# Mutations in an antibody Fv designed against a bacterial nucleoid-associated protein

The target, a bacterial nucleoid-associated protein: MGVFDKAKDMYKLQKQAKEIKKKLENIHIESAEEGVTITIDGHQTVISVKIEPSAMEKMEILPETLKKAFNKAIKKSQEIAAAEMKSVMGDMGLGM

The starting Fv: VH: QITLKESGPTLVKPTQTLTLTCTFSGFSLSTDVVGLSWIRQPPGKALEWLASIFWHDKTLYNPSLKSRLTVTKDTSKNQVVLTMTNMDPVDTATYYCARVINNAFGYWGQGTLVTVSS VL: DIQMTQSPSSLSTSVGDRVTITCRASQDIVILLAWYQQKPGKAPKLLIYDASKLHSGVASRFSGSGSGTDFTFTISSLQPEDVATYFCQQRLGNRYTFGQGTKLEIK

In silico complex, binder last:
């Protein structure tokens, strides 16, 4: 009984992980900071980086601007993944 | 310039299969990071998303209709095809194709009214 | 499934007035919400994406705000050409779900 229940729980977790991964494939997360726009997908793969001329004129702060834009996009992706986890858990009736 | 246009029959009988084609221009559904979706609107009612197909060949289907829907693309012809089986009078609606970017539908075709009637 | 509830279902107001329409999601959708305008016999037109970002070519009197479950669409000063039905749309859960719409009319 205990081993059997453990195997069933592991199967459900694997199914949940696959569903979350699938739900993240086609979501885009756009983050903008002072003339820099970063787009990543739900798996945090970078899709595009756009730097406006005005941001290029401030080369001394550009690395920090880029870092802020990336971190903001990553934070949004983590929030979306958490929301997708709640959605998957609800759809499967796990009630968490 | 981005354009999309729906084509196909405007009248089908109950139980028949509907096939609609979206012909588009101004973007590539193989090299651009975009998708193309089918959305319908029954007269006087809300929009209902049906299916999407993306540049990397992934598809999404409305779960309530998934068993009836197939979406495919032909990137050499700039076309996406929707097939919907077992049509019923409740499926009477205007059918749109639209381009997906940034999780939203920024460009739409004019729509085609499909009537399902005996 | 995620339900989208708009309020009000209809609204009648005067040119120059501030218009506010709300959309509530049945669960947290973060910022994955768009707003559309639809005129009779026409396809919807995207106004706002990602809750607050203005789509290219859209007038600045249109704006959106909110995150999580509660979202607001605003027209700062209503114009005659803004008579239309307005819809919200969410993207979470491998699906797109539209609100039922808000019909906006001018007195």
């Amino acid at each position: 009984m205990g081993v059997f229940d453990k195997a069933k729980d592991m199967y459900k977790l694997q199914k949940q992980a696959k569903e979350i991964k699938k739900k993240l494939e086609n979501i885009h997360i756009e983050s903008a900071e002072e003339g820099v726009t970063i787009t990543i997908d739900g798996h945090q793969t970078v899709i595009s980086v756009k730097i406006e001329p005005s941001a290029m004129e401030k080369m001394e702060i550009l690395p920090e601007t880029l870092k802020k834009a990336f971190n903001k996009a990553i934070k949004k992706s983590q929030e979306i993944a958490a929301a997708e986890m709640k959605s998957v858990m609800g759809d499967m009736g796990l009630g968490m | 310039q981005i354009t999309l246009k729906e084509s196909g029959p405007t009248l089908v009988k109950p139980t028949q299969t509907l096939t609609l084609t979206c012909t588009f221009s101004g973007f590539s559904l193989s090299t651009d990071v975009v998708g193309l979706s089918w959305i319908r609107q029954p007269p006087g009612k809300a929009l209902e998303w049906l299916a999407s197909i993306f540049w990397h060949d992934k598809t999404l289907y409305n779960p309530s209709l998934k068993s009836r829907l197939t979406v495919t693309k032909d990137t050499s012809k700039n076309q996406v095809v929707l097939t919907m089986t077992n049509m019923d009078p409740v499926d009477t609606a205007t059918y749109y194709c639209a381009r997906v970017i940034n999780n939203a539908f920024g460009y739409w075709g004019q729509g085609t009214l499909v009537t399902v009637s005996s | 499934d995620i339900q989208m509830t708009q309020s009000p279902s209809s609204l009648s107001t005067s040119v120059g007035d501030r218009v506010t329409i709300t959309c509530r999601a049945s669960q947290d959708i973060v910022i994955l919400l768009a707003w559309y305008q639809q005129k009779p016999g026409k396809a919807p037109k995207l106004l706002i994406y990602d809750a607050s970002k203005l789509h290219s070519g859209v007038a600045s009197r249109f704006s959106g705000s909110g995150s999580g479950t509660d979202f607001t669409f605003t027209i700062s000063s209503l114009q005659p050409e803004d008579v239309a039905t307005y819809f919200c749309q969410q993207r979470l859960g491998n699906r797109y779900t539209f609100g039922q719409g808000t019909k906006l009319e001018i007195k």

The site had a strand portion, including target I27 to E30 and I47, and a helical portion, including K22, K23 and the face from K76 to S87. Target E25 and N26 sat in a connecting loop. VH lay mainly over the loop and strands, while VL covered the helices and reached across to target E30.

All structures and binding effects here were computed, not measured. Numbering is sequential along each chain rather than by an antibody scheme. Binder residues carry VH or VL, and unlabelled residues belong to the target. Each variant was made from the best design at that point, called the parent sequence.

## VL D50->K

VL D50, in CDR-L2, sat close to the like charge of target E30. The lysine variant's predicted binding fell far short of the parent sequence's, and no reliable pose emerged. A simple charge-pairing argument would have suggested the opposite. Perhaps a lysine near VL K53 and target K76 concentrated too much positive charge, but that is conjecture.

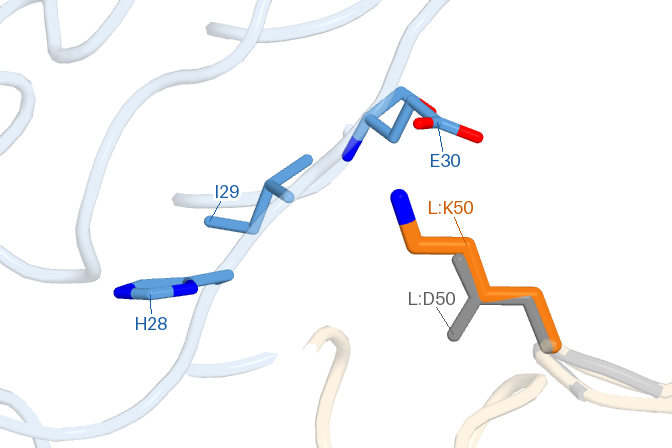
VL D50->K laid onto the parent's pose near target H28, I29 and E30, with the old side chain gray, the new one orange and target residues blue. Each close-up shows one of several predicted models, with close polar atoms joined by dashes; the text counts only contacts that most of the models share.

## VL R91->Y

VL R91, in CDR-L3, only grazed target N26 and I27. With tyrosine there, the complex was predicted to form much less readily. The Fv could not be placed with confidence, and the arginine's sparse contacts did not explain so large a loss.

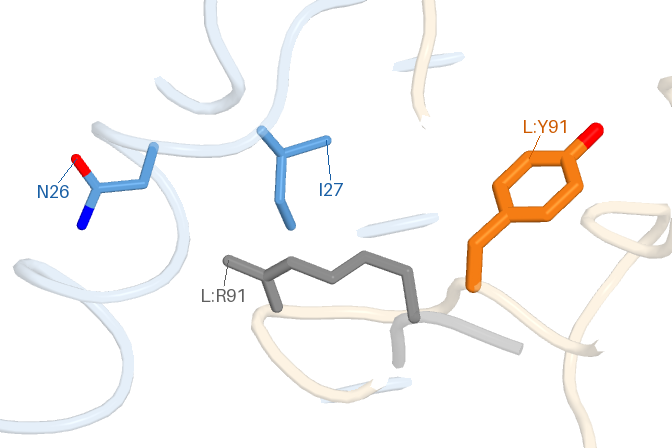
VL R91->Y beside target N26 and I27.

## VL G93->Y/N94->W

In CDR-L3, the backbone of VL G93 hydrogen-bonded to target E84, and VL N94 lay against K23. The prediction was that this doubly aromatic variant, if tested, should come out about level with the parent sequence, which was retained.

VL Y93 kept the backbone bond and reached S87. VL W94 covered K23, L24, E84 and V88 and made its own backbone bond to E84. CDR-H2 also gained contacts, while VL L32 left I27. There was evidently room for both rings, but the added surface brought no net predicted benefit.

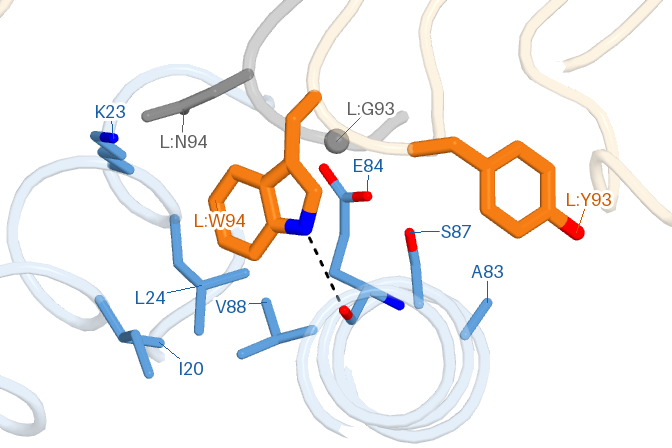
VL G93->Y/N94->W among target K23, L24, E84, S87 and V88.

## VL I31->F

VL I31, in CDR-L1, rested against target K76. With phenylalanine, predicted affinity rose above that of the parent sequence, and the mutation was carried forward. The ring kept K76 and added I80, although VL L32 lost its contact with I27. A broader hydrophobic side chain probably suited the gap between the lysine's aliphatic stem and the isoleucine one helical turn away.

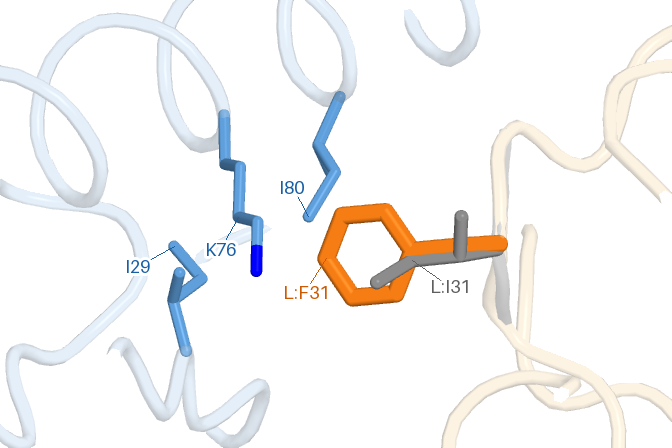
VL I31->F with target I29, K76 and I80.

## VL R91->E/L92->F

VL R91 brushed target N26 and I27, while VL L92 packed against A83 and E84. Together these mutations were expected to lower affinity sharply, and they gave no dependable pose. The charge reversal may have disturbed CDR-L3, or the ring may have crowded the helix; the two effects could not be separated.

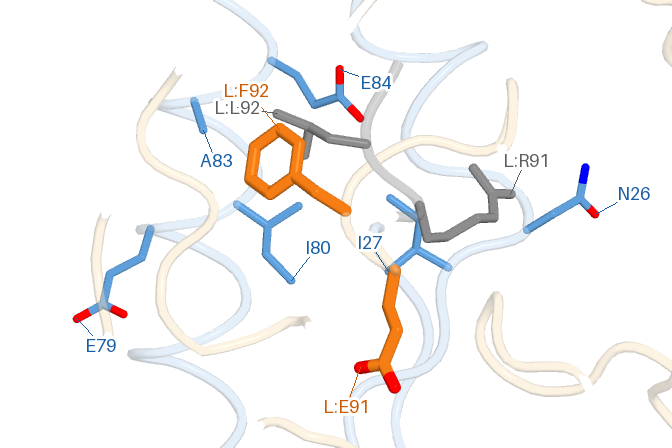
VL R91->E/L92->F laid onto the parent's pose near target N26, I27, A83 and E84.

## VH K58->N/N102->F

VH K58, in CDR-H2, formed a salt bridge with target E25, and VH N102, in CDR-H3, scarcely reached E30. The variant was modelled as binding about on par with the parent sequence and was not kept. VH N58 hydrogen-bonded to N26, and VH F102 lay against E30. These contacts may have offset the lost salt bridge.

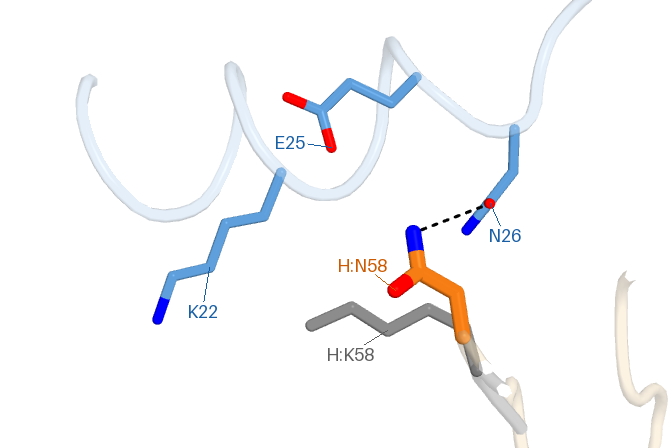
VH K58->N near target K22, E25 and N26.

## VH V33->G

VH V33, in CDR-H1, contacted target H28 and I47. The glycine variant outperformed the parent sequence in predicted binding and replaced it. Glycine made little contact itself, but VH N103 now packed against H28, VL L32 regained I27, and VL R91 hydrogen-bonded to the N26 backbone. Removing the branched side chain plausibly let the other loops settle more closely.

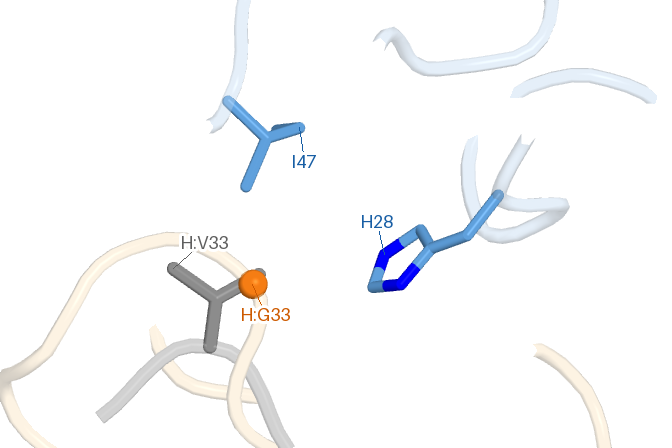
VH V33->G beside target H28 and I47.

## VH H56->N/A104->S

VH H56, in CDR-H2, hydrogen-bonded to target N26, whereas VH A104, in CDR-H3, had no persistent target contact. With both mutations, the complex was predicted to form more readily, and this became the parent sequence.

VH N56 kept the bond to N26, and VH S104 still made no steady contact. VL F31 gained I29, while VL R91 lost its bond to the N26 backbone. The compact amide may have fitted better, or the serine may have adjusted CDR-H3, but neither could be credited alone.

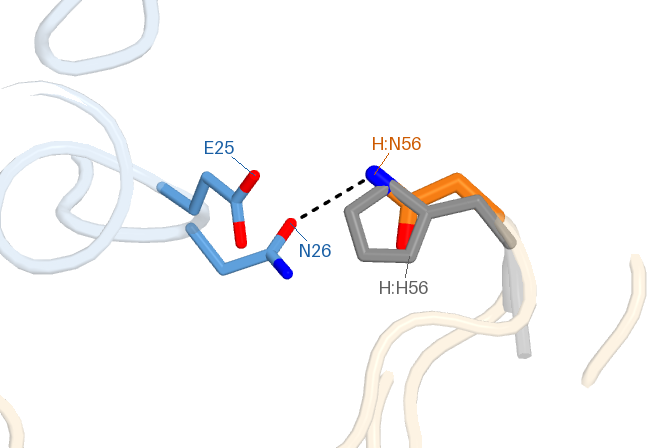
VH H56->N beside target E25 and N26.

## VL V30->I/L92->P

VL V30, in CDR-L1, lay on target E79 and I80, with VL L92 further along the helix at A83 and E84. If tested, this variant would be expected to finish far behind the parent sequence. No convincing pose was found. Proline was the likelier cause, since it removes leucine's packing surface and constrains the backbone, but it was never tried alone.

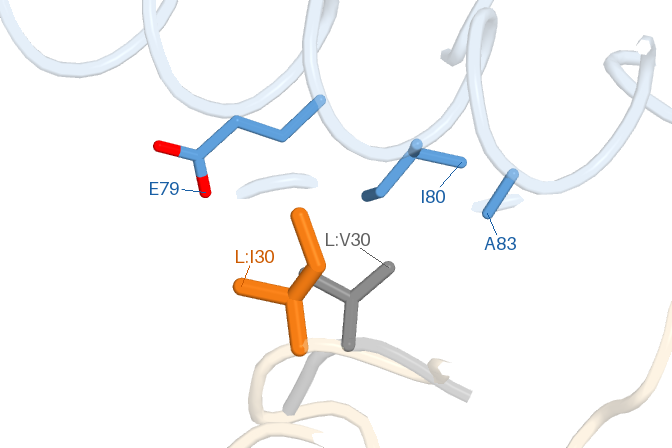
VL V30->I laid onto the parent's pose near target E79, I80 and A83.

## VL R91->Y in the updated parent sequence

VL R91 now made glancing contact with target E25, N26 and I27. The tyrosine variant's predicted affinity stayed about level with the parent sequence, and it was not adopted.

The ring only skimmed I27. Contacts with N26 passed from VH F54 and VH N56 to VH L60 and VH N103, while VH D32 gained I47 and VH K58 lost its packing on E25. The same mutation had been very costly earlier, so the intervening changes seem to have let the interface accommodate it.

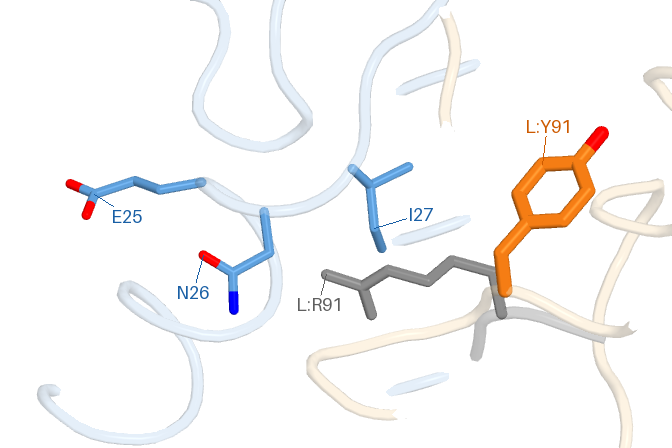
VL R91->Y near target E25, N26 and I27.

## VH N102->H/VL N94->D

By this point VH N102 both hydrogen-bonded to and packed against target E30, and VL N94 rested on K23. The paired mutations were expected to lower affinity. VH H102 hardly touched E30, and VL D94 stayed against K23 without forming a salt bridge. Packing was also lost at I47, E25 and I29. Losing the amide's bond to E30 was a plausible contributor.

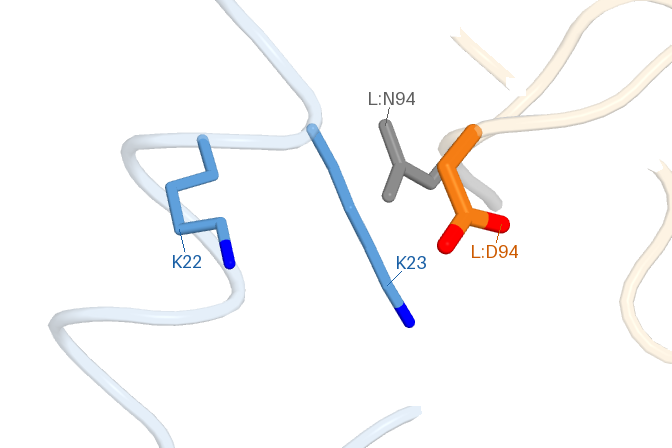
VL N94->D beside target K22 and K23.

## VL F31->Y

VL F31 contacted target I29, K76 and I80. The tyrosine variant was computed to bind about as tightly as the parent sequence, so phenylalanine stayed. The new ring held K76 and I80 but lost I29, and its hydroxyl gained no hydrogen bond to the target. An aromatic ring across the two helical residues appeared to be what mattered.

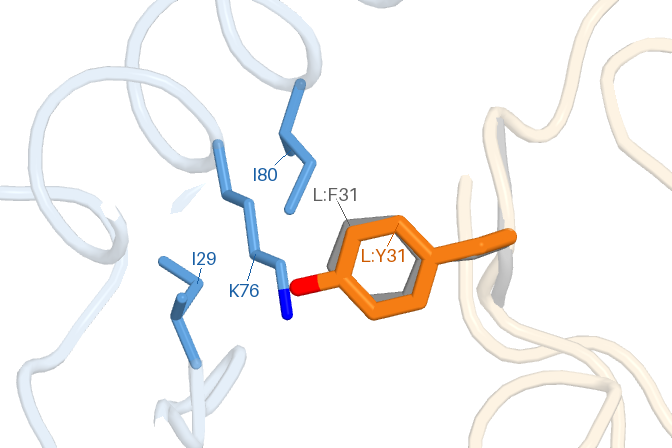
VL F31->Y with target I29, K76 and I80.

## VH F54->H/W55->I

In CDR-H2, VH F54 lay against target N26, and VH W55 spanned N26 and I47. This variant's predicted binding greatly underperformed the parent sequence.

The pose shifted, with VH H54 hydrogen-bonding to H28 and VH I55 retaining only I47. VH N56 lost its bond to N26, and VH K58 its salt bridge to E25. New contacts, including a salt bridge from VL D50 to K76, did not compensate. One or both large rings probably held CDR-H2 in register with the target loop.

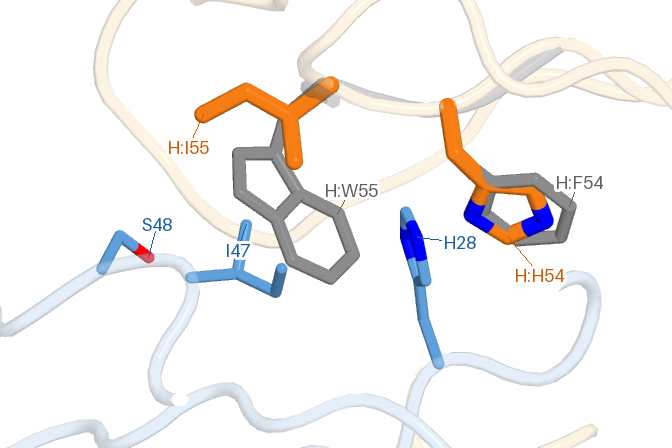
VH F54->H/W55->I near target H28, I47 and S48, with the parent laid onto the variant's pose.

## VH N56->H/VL N94->M

VH N56 hydrogen-bonded to target N26, and VL N94 touched K23. After these mutations, the modelled complex formed far less readily. VH H56 only brushed N26, while VL M94 remained on K23. VL F31 lost I29 and VL L92 lost A83, though VH D32 and VL R91 gained contacts. The missing bond to N26 may have mattered, but histidine had made that bond in earlier designs, so the surrounding residues probably played a part.

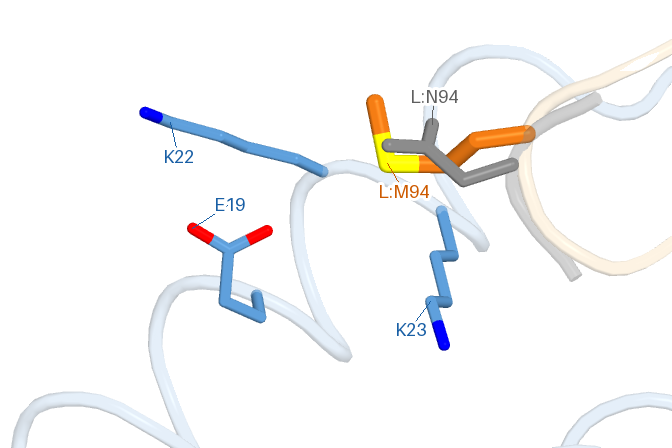
VL N94->M near target E19, K22 and K23.

## VH N102->D/VL G93->T

VH N102 hydrogen-bonded to target E30, and the VL G93 backbone to E84. In a binding test, this variant would be predicted to trail the parent sequence by a wide margin. It had no trustworthy pose. Aspartate would place a negative charge beside E30, and a branched threonine might strain CDR-L3, although the earlier tyrosine suggested that glycine was not essential there.

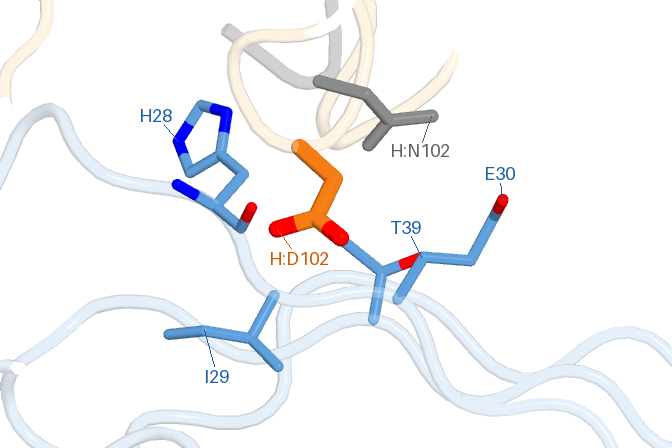
VH N102->D near target H28, I29, E30 and T39.

## VH N103->H/VL G93->N

VH N103, in CDR-H3, packed against target H28 and hydrogen-bonded to its backbone, while VL G93 bonded to E84. The variant's predicted affinity sank far below that of the parent sequence, and its placement was uncertain. Bonding to a strand backbone demands precise geometry, which histidine may not have matched. The VL mutation could also have contributed.

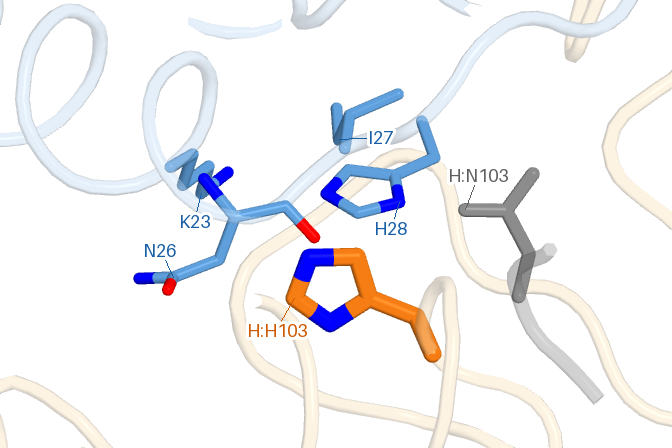
VH N103->H near target K23, N26, I27 and H28.

## VH N102->S/VL V30->T

VH N102 engaged target E30, and VL V30 covered E79 and I80. These mutations were expected to reduce affinity substantially. VH S102 gave up E30 and made a backbone hydrogen bond to H28. VL T30 kept valine's partners but brought a hydroxyl into that packing. Serine's shorter reach, the cost of burying a polar group, or both could account for the loss.

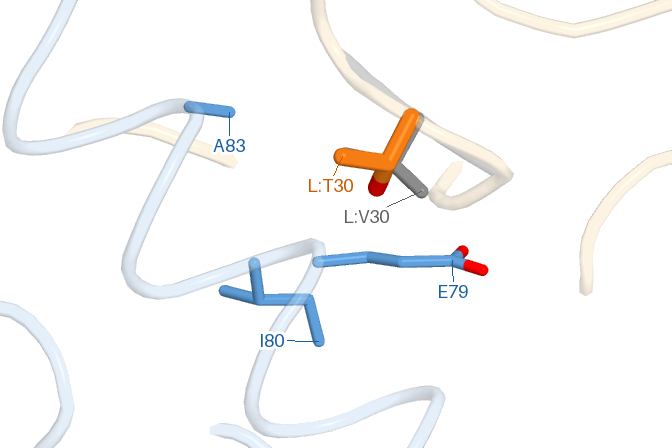
VL V30->T beside target E79, I80 and A83.

## The best design and what the target favored

The best design carried VH V33->G/H56->N/A104->S and VL I31->F. It was predicted to bind far better than the starting Fv, with moderate confidence in the modelled interface.

Its sequence: VH: QITLKESGPTLVKPTQTLTLTCTFSGFSLSTDGVGLSWIRQPPGKALEWLASIFWNDKTLYNPSLKSRLTVTKDTSKNQVVLTMTNMDPVDTATYYCARVINNSFGYWGQGTLVTVSS VL: DIQMTQSPSSLSTSVGDRVTITCRASQDIVFLLAWYQQKPGKAPKLLIYDASKLHSGVASRFSGSGSGTDFTFTISSLQPEDVATYFCQQRLGNRYTFGQGTKLEIK

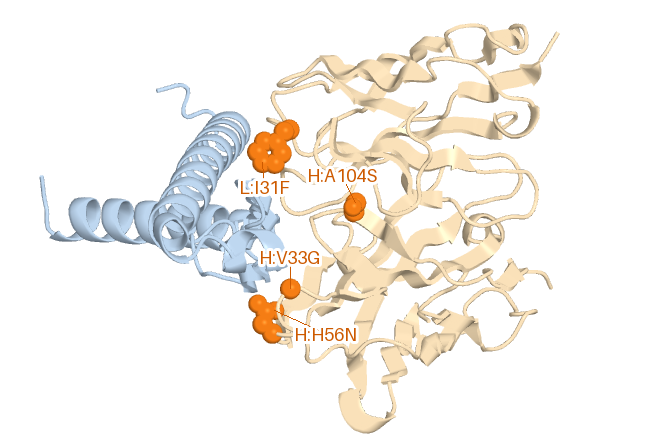
The whole final complex, with the target pale blue, the binder pale orange and side chains that differ from the start as orange spheres.

Along the target helix from K76 to E84, the predictions favored hydrophobic side chains: an aromatic ring at VL 31, supported by VL V30, VL L32 and VL L92, with the VL G93 backbone bonded to E84. Along the loop and strand, they favored compact amides, with VH N56 bonded to N26, VH N103 to the H28 backbone and VH N102 to E30. VL Y49 and VL K53 also held E30, though neither was varied. The preferred arrangement kept large rings at VH 54 and VH 55 over N26 and I47, with glycine rather than valine at VH 33.

The predictions argued against lysine at VL 50, despite the nearby E30. Paired mutations also warned, less specifically, against shrinking the CDR-H2 rings, replacing VL L92 or VH N103, and putting aspartate, serine or histidine at VH 102. Extra aromatic bulk at VL 93 and VL 94 was tolerated but added no predicted affinity.